Target, a bacterial SnoaL-like domain-containing protein: MTATSEWLDGYLTAWRTKDADDIRAIFTDDAEYLFHPYDAEPLRGIDAIIASWQEPEPAEPVVDFEVLIEDDRLGIVRGRTEYPGHATYLNLWEVHLAGDGRARRFVEWYMTVPDDDDAAVAAGATGGDVTS

Starting binder, a nanobody (VHH): QVQLVEYGGGSVQAGGYLRLSCVASGSISSFNAMGWYRQAPGKERELVASIFSDGKTYYADSVKGRFTISRDNAKNTVYLQMNSLKPEDTAVYYCAAIRGSPLRYDYWGQGTQVTVSS

Predicted structure:
Amino acid sequence: MTATSEWLDGYLTAWRTKDADDIRAIFTDDAEYLFHPYDAEPLRGIDAIIASWQEPEPAEPVVDFEVLIEDDRLGIVRGRTEYPGHATYLNLWEVHLAGDGRARRFVEWYMTVPDDDDAAVAAGATGGDVTS
Amino acid sequence: QVQLVEYGGGSVQAGGYLRLSCVASGSISSFNAMGWYRQAPGKERELVASIFSDGKTYYADSVKGRFTISRDNAKNTVYLQMNSLKPEDTAVYYCAAIRGSPLRYDYWGQGTQVTVSS
Repeated sequence: MTATSEWLDGYLTAWRTKDADDIRAIFTDDAEYLFHPYDAEPLRGIDAIIASWQEPEPAEPVVDFEVLIEDDRLGIVRGRTEYPGHATYLNLWEVHLAGDGRARRFVEWYMTVPDDDDAAVAAGATGGDVTS
Repeated sequence: QVQLVEYGGGSVQAGGYLRLSCVASGSISSFNAMGWYRQAPGKERELVASIFSDGKTYYADSVKGRFTISRDNAKNTVYLQMNSLKPEDTAVYYCAAIRGSPLRYDYWGQGTQVTVSS
């Protein structure tokens, strides 16, 4: 187990449990949580992060994440978050690790998966009625 | 900095209707989703409805078929049409914006009171 892979296991546990102690186990007390690169208004500090994570999600997600590359201070995590009946997100995370293995800074990069109809229209394919 | 302001709350009799609006100070098209939450006295805040950037919607079971969420990107506004109101719909209603994935709320409005009398 690498430092980033242990962190990722902790993140997925905390995501599932929403338990404050599980969230504290993966973020430093002064951590910054950026929703996108260069986010001017990140969540600052563990209390803000816990409050945000404990809000209900619209559905239970199906997730698949892996460590793509890492060194002593930075892990890059790639993954997918599917909300059934809602959007699917493709994720690339910067995980900036402190010496104790908690993240001091977390930066989320994401994109949504295009609709099947949009992909078919863009490619010129037809499989049925094209919307919008 | 995005600010959200709710309008349209008030008092109605059971079976009545109200339309809430949430006006954003910036473009709402950049959010992954926006939603309406409500909190009755002594209760936890609960999700009522959400609308995603691709237009998909989600409703709590307690409001499904009675409430409709919609958005107007040109006016930076999200609406909640509330029909067939019941006394149990009485609450403060909050607008919220969701930026990231997984869905993490970052911006909240101040809330607007809805009171439904029997």

The site combined aromatic residues from the target's helices and strands (Trp15, Trp53, Tyr83, Tyr89, Tyr110) with loops carrying Phe35, Asp39, Glu41, Pro56, Pro58 and His86. The nanobody met it mainly through CDR3 and CDR2. Numbering runs sequentially along each chain, without an antibody scheme.

All structures and outcomes here were predicted by scoring modelled interfaces, and none was measured. Each design made one swap in the parent, the best binder up to that point.

## Design 1: Asp54Phe

The binder's Asp54, in CDR2, had no steady contact with the target. Replacing it with phenylalanine was expected to help greatly, and this design became the parent.

The new ring packed on the target's Tyr89 and Thr112, probably covering surface that a short, charged side chain could not use. Nearby, the binder's Asn32 shifted its hydrogen bond from the target's Tyr110 to Tyr89.

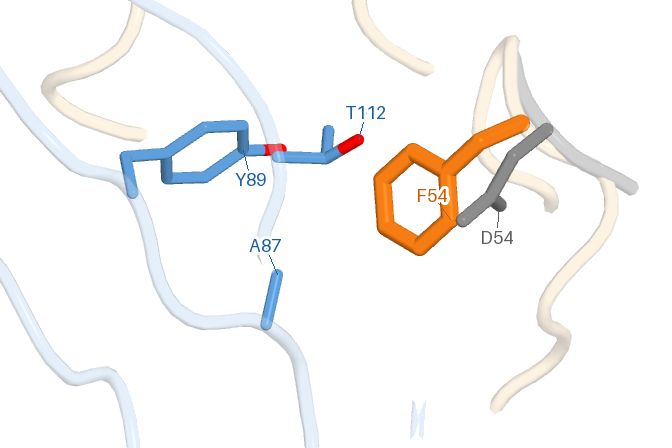
Asp54Phe near the target's Ala87, Tyr89 and Thr112, with the old binder laid onto the new pose, the old side chain gray, the new one orange and target residues blue. Here and below, any dashes link polar atoms that lie close in one sampled model; a bond that most other predictions lack is treated as absent in the text.

## Design 2: Leu103Val

Leu103, in CDR3, rested against the target's Pro58, Tyr83 and Tyr89, and its backbone hydrogen-bonded to Tyr83. The valine design was far inferior by the score.

No reliable binding pose emerged. Valine is shorter and branches right beside the backbone, so it may have fitted poorly among the three rings.

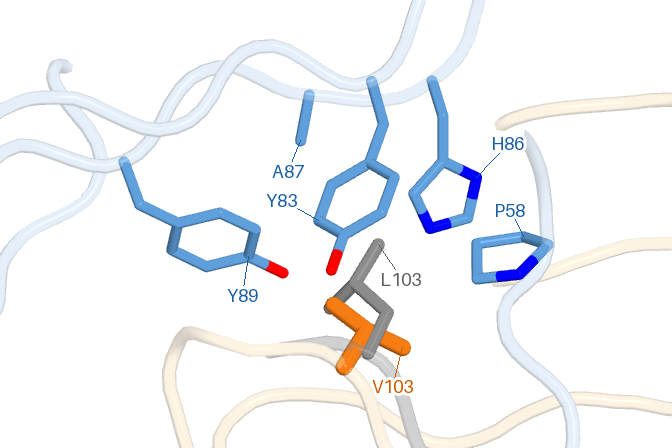
Leu103Val with the target's Pro58, Tyr83, His86, Ala87 and Tyr89.

## Design 3: Arg104Ile

This swap put isoleucine in place of a CDR3 arginine that lay against the target's Trp53. It was expected to hurt badly.

The complex could not be modelled with confidence. Arginine can lay its long, positively charged side chain over an aromatic ring, an interaction that isoleucine presumably could not replace.

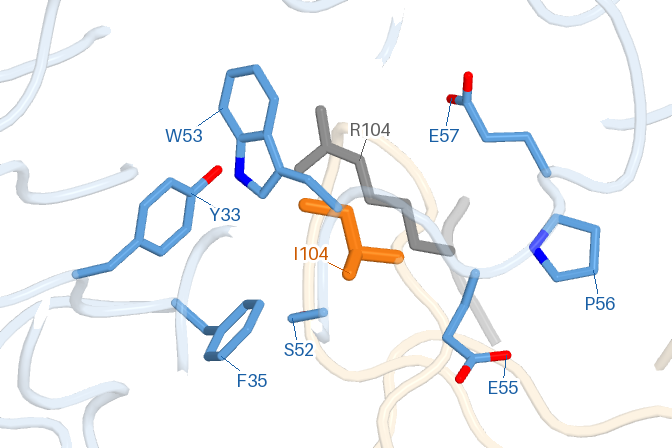
Arg104Ile with target residues including Tyr33, Phe35, Trp53 and Glu55.

## Design 4: Phe52Gly

Phe52, in CDR2, packed on the target's His86 and Ala87. With glycine there, the design fell far below the parent by the score.

Position 52 no longer held any steady contact, and the binder's Phe54 lost its packing on the target's Tyr89. Removing the ring probably left this patch uncovered and may have loosened CDR2.

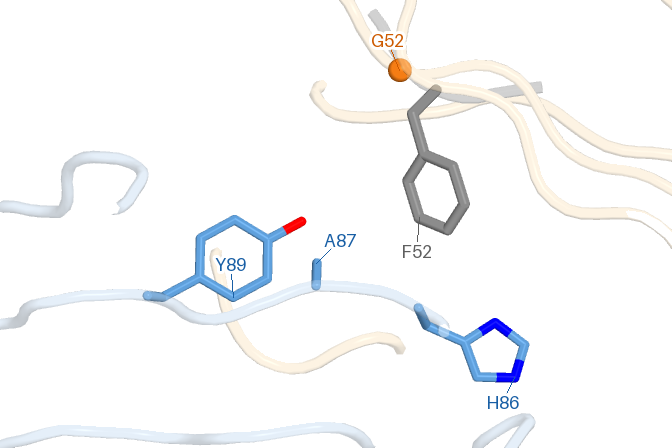
Phe52Gly beside the target's His86, Ala87 and Tyr89.

## Design 5: Ser101Trp

Ser101, in CDR3, sat against the target's Tyr89 and Tyr110 and hydrogen-bonded to Asn91 and Glu108, reaching the latter through its backbone as well. Tryptophan was expected to hurt severely.

The binder found no convincing placement. A space that suited a small hydroxyl group was probably too tight for a double ring.

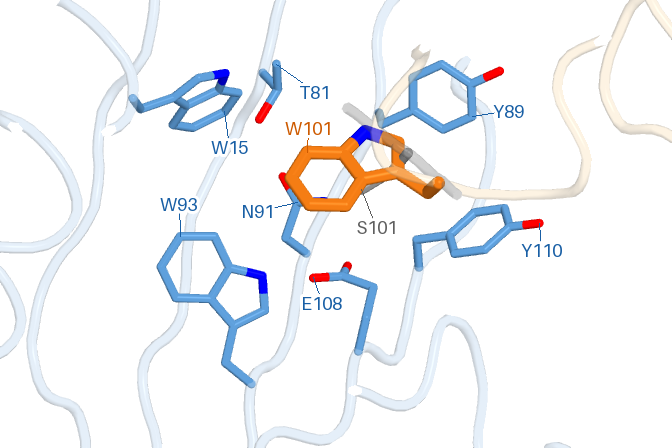
Ser101Trp among target residues including Tyr89, Asn91, Trp93, Glu108 and Tyr110.

## Design 6: Gly100His

The neighboring Gly100 only grazed the target's Phe35, Glu108 and Tyr110. By the score, histidine here was much inferior to the parent.

There was no dependable pose to inspect. Glycine may have allowed a close approach or a backbone turn that histidine could not, so sparse contact need not mean spare room.

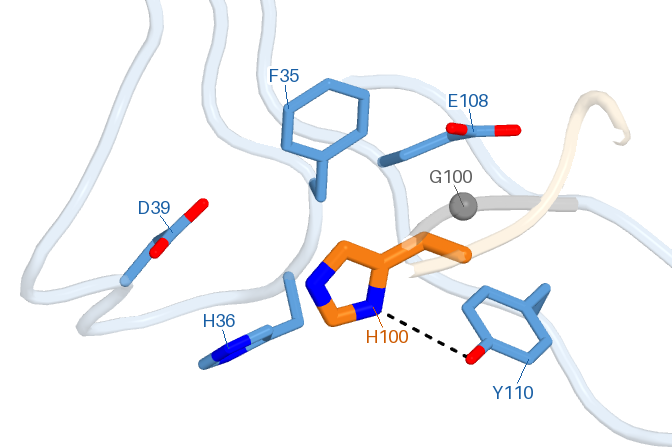
Gly100His with the target's Phe35, His36, Asp39, Glu108 and Tyr110.

## Design 7: Arg99His

Arg99, in CDR3, formed a salt bridge with the target's Asp39 and packed on Phe35 and Glu41. It also hydrogen-bonded to the Glu41 backbone and, through its own backbone, to Tyr110. The swap to histidine was expected to hurt a great deal.

Of those contacts, only the packing on Phe35 survived. Shorter and mostly uncharged, histidine was likely a poor partner for this acidic loop.

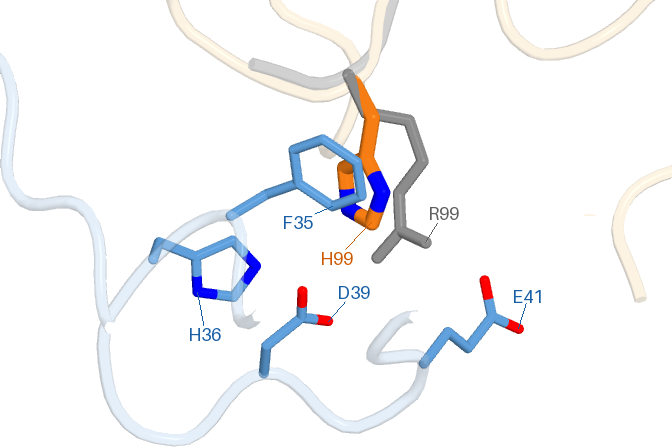
Arg99His facing the target's Phe35, His36, Asp39 and Glu41.

## Design 8: Arg104Tyr

Tyrosine replaced the binder's Arg104, the residue lying on the target's Trp53. The result was far inferior by the score.

As with isoleucine, the modelling gave no trustworthy pose. Neither an aliphatic nor an aromatic side chain stood in for arginine, suggesting that its charge or flexible reach mattered.

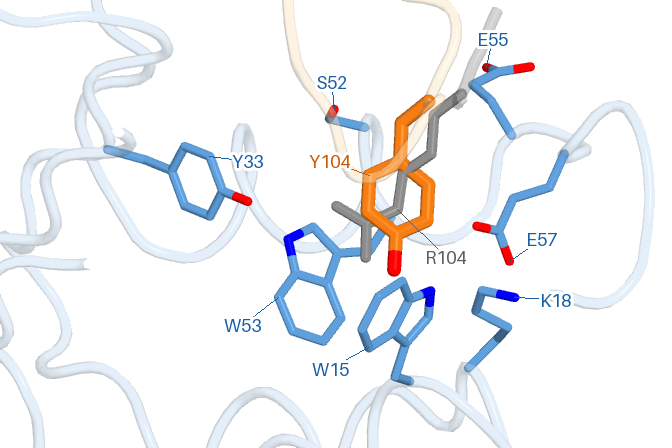
Arg104Tyr with target residues including Trp15, Tyr33, Trp53, Glu55 and Glu57.

## Design 9: Leu103Ile

The binder's Leu103, nestled among the target's Pro58, Tyr83 and Tyr89, was changed to its isomer. This swap was expected to hurt heavily.

Isoleucine kept all three packing partners and the backbone bond to Tyr83, so its own contacts did not explain the drop. Elsewhere, the binder's Phe54 left the target's Tyr89, while binder residues Lys56 and Tyr105 lost hydrogen bonds to the target backbone. Branching beside the backbone, a feature shared with valine, may have shifted how the binder sat.

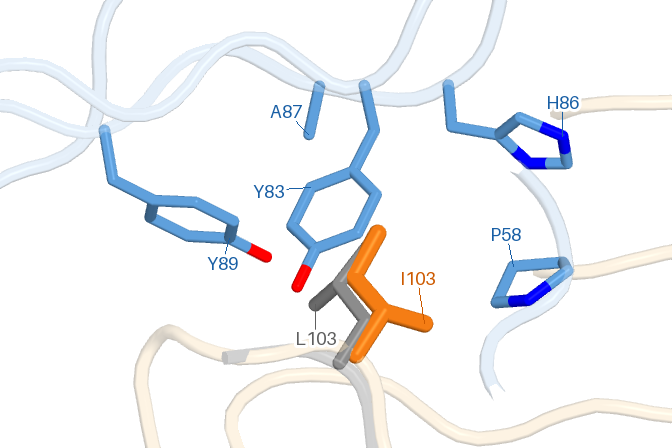
Leu103Ile with the target's Pro58, Tyr83, His86, Ala87 and Tyr89.

## Design 10: Tyr105Trp

Tyr105, in CDR3, held the target's Pro56 through a hydrogen bond between their backbones. The tryptophan design was far superior by the score and became the parent, with Phe54 carried along.

Trp105 kept that bond and added packing on the target's Pro56 and Glu57, probably because its broader ring covered more of the loop. The binder's Ser27 and Ile28 also came to rest on the target's Glu41, and its Pro102 reached the target's Trp93.

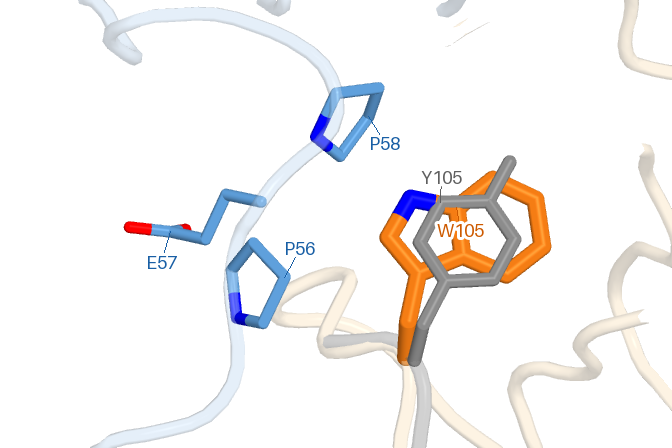
Tyr105Trp along the target's Pro56, Glu57 and Pro58.

## Design 11: Leu103Ile

Isoleucine was tried at position 103 of the new parent, where leucine still touched the target's Pro58, Tyr83 and Tyr89. Once more it was expected to hurt substantially.

The local contacts again persisted, but the binder's Ser27 and Ile28 came off the target's Glu41, and its Phe54 off Tyr89. Similar outcomes in two parents pointed to a preference for leucine's exact shape.

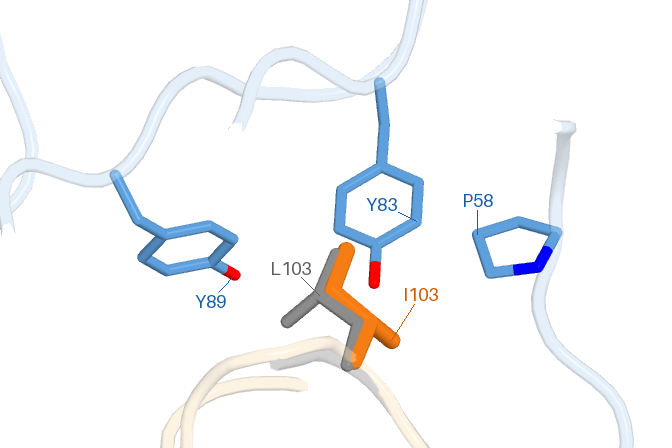
Leu103Ile with the target's Pro58, Tyr83 and Tyr89.

## Design 12: Phe52Tyr

This swap added a hydroxyl to the binder's Phe52, whose ring lay on the target's His86 and Ala87. The design was superior by the score and became the parent, retaining Phe54 and Trp105.

Tyr52 preserved the packing and gained a hydrogen bond to His86. That bond apparently outweighed the loss of contacts between the binder's Phe54 and the target's Ala87 and Tyr89.

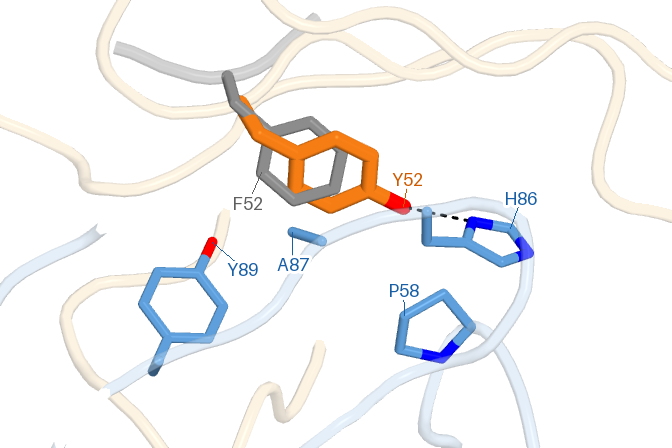
Phe52Tyr near the target's Pro58, His86, Ala87 and Tyr89.

## Design 13: Trp105Tyr

In this parent, the binder's Trp105 covered the target's Pro56, Glu57 and Pro58 and kept its backbone bond to Pro56. Returning to tyrosine was expected to hurt greatly.

The bond remained, but the smaller ring packed only on Pro58. The binder's Ser27 and Ile28 also left the target's Glu41, and its Arg99 lost the salt bridge to Asp39. This supported the idea that the larger ring helped seat the whole binder.

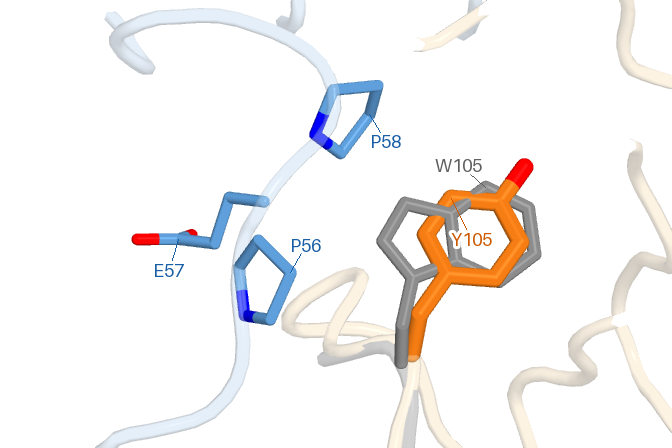
Trp105Tyr along the target's Pro56, Glu57 and Pro58.

## Design 14: Arg99Tyr

The binder's Arg99 packed on the target's Phe35, paired with Asp39, and hydrogen-bonded to Tyr110 and the Glu41 backbone. By the score, tyrosine in its place was inferior.

Tyr99 packed on the target's Phe35, His36 and Asp39 and hydrogen-bonded to the last two. Like histidine, however, it gave up the salt bridge and both original hydrogen bonds, and its new neutral contacts seemingly did not make up the difference.

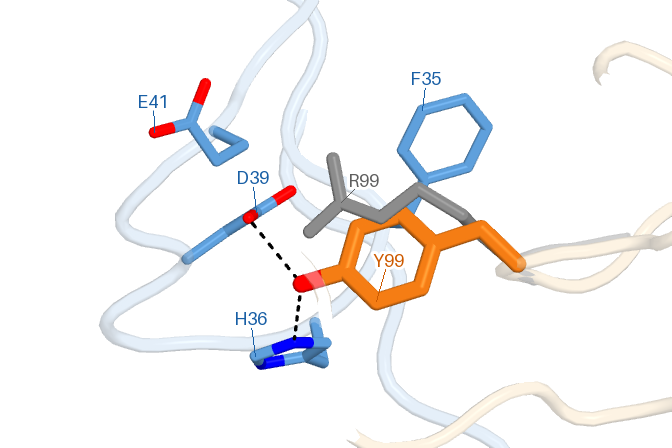
Arg99Tyr facing the target's Phe35, His36, Asp39 and Glu41.

## Design 15: Tyr58Leu

The binder's Tyr58, in CDR2, leaned on the target's His86. Leucine there was expected to hurt severely.

Leu58 still touched His86, so the local contacts left the result largely unexplained. Although two hydrogen bonds appeared elsewhere, the binder's Leu47 lost the target's Pro58, and its Ser27 and Ile28 lost Glu41. A flat ring may have supported the pose better than a branched chain.

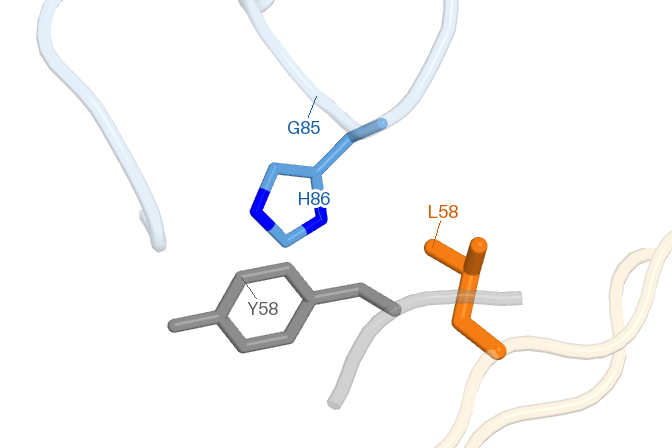
Tyr58Leu beside the target's Gly85 and His86.

## The resulting binder

Design 12 was the best overall, carrying Asp54Phe, Tyr105Trp and Phe52Tyr. It was far superior to the start by the score, and its interface was predicted with confidence.

Final sequence: QVQLVEYGGGSVQAGGYLRLSCVASGSISSFNAMGWYRQAPGKERELVASIYSFGKTYYADSVKGRFTISRDNAKNTVYLQMNSLKPEDTAVYYCAAIRGSPLRWDYWGQGTQVTVSS

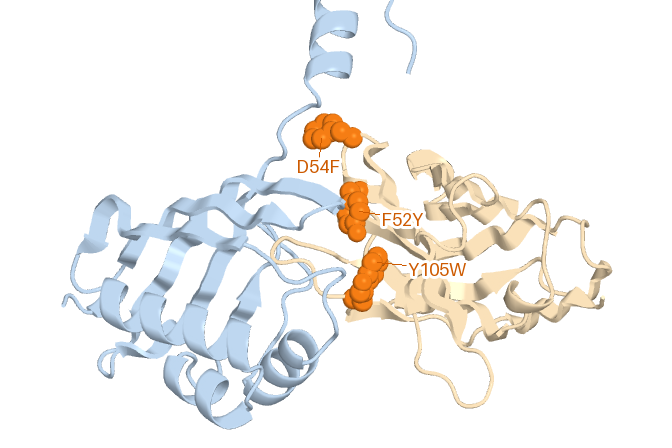
The whole final complex, with the target pale blue, the binder pale orange and the side chains that differ from the start as orange spheres.

## What the target wanted

The predictions favored keeping the binder's CDR3 core intact. That meant arginine at 99 for the target's Asp39, glycine at 100, and a small polar serine at 101 for Asn91 and Glu108. It also meant leucine at 103 among the target's Pro58, Tyr83 and Tyr89, and arginine at 104 over Trp53.

Around that core, they favored aromatic side chains on the binder: tryptophan at 105 along the target's Pro56 to Pro58, phenylalanine at 54 against Thr112, and tyrosines at 52 and 58 on His86, with Tyr52 supplying a hydrogen bond.

The changes predicted to weaken binding, and so to avoid, were bulk at binder positions 100 or 101, branching beside the backbone at 103, loss of either arginine, and smaller side chains at 52, 58 or 105.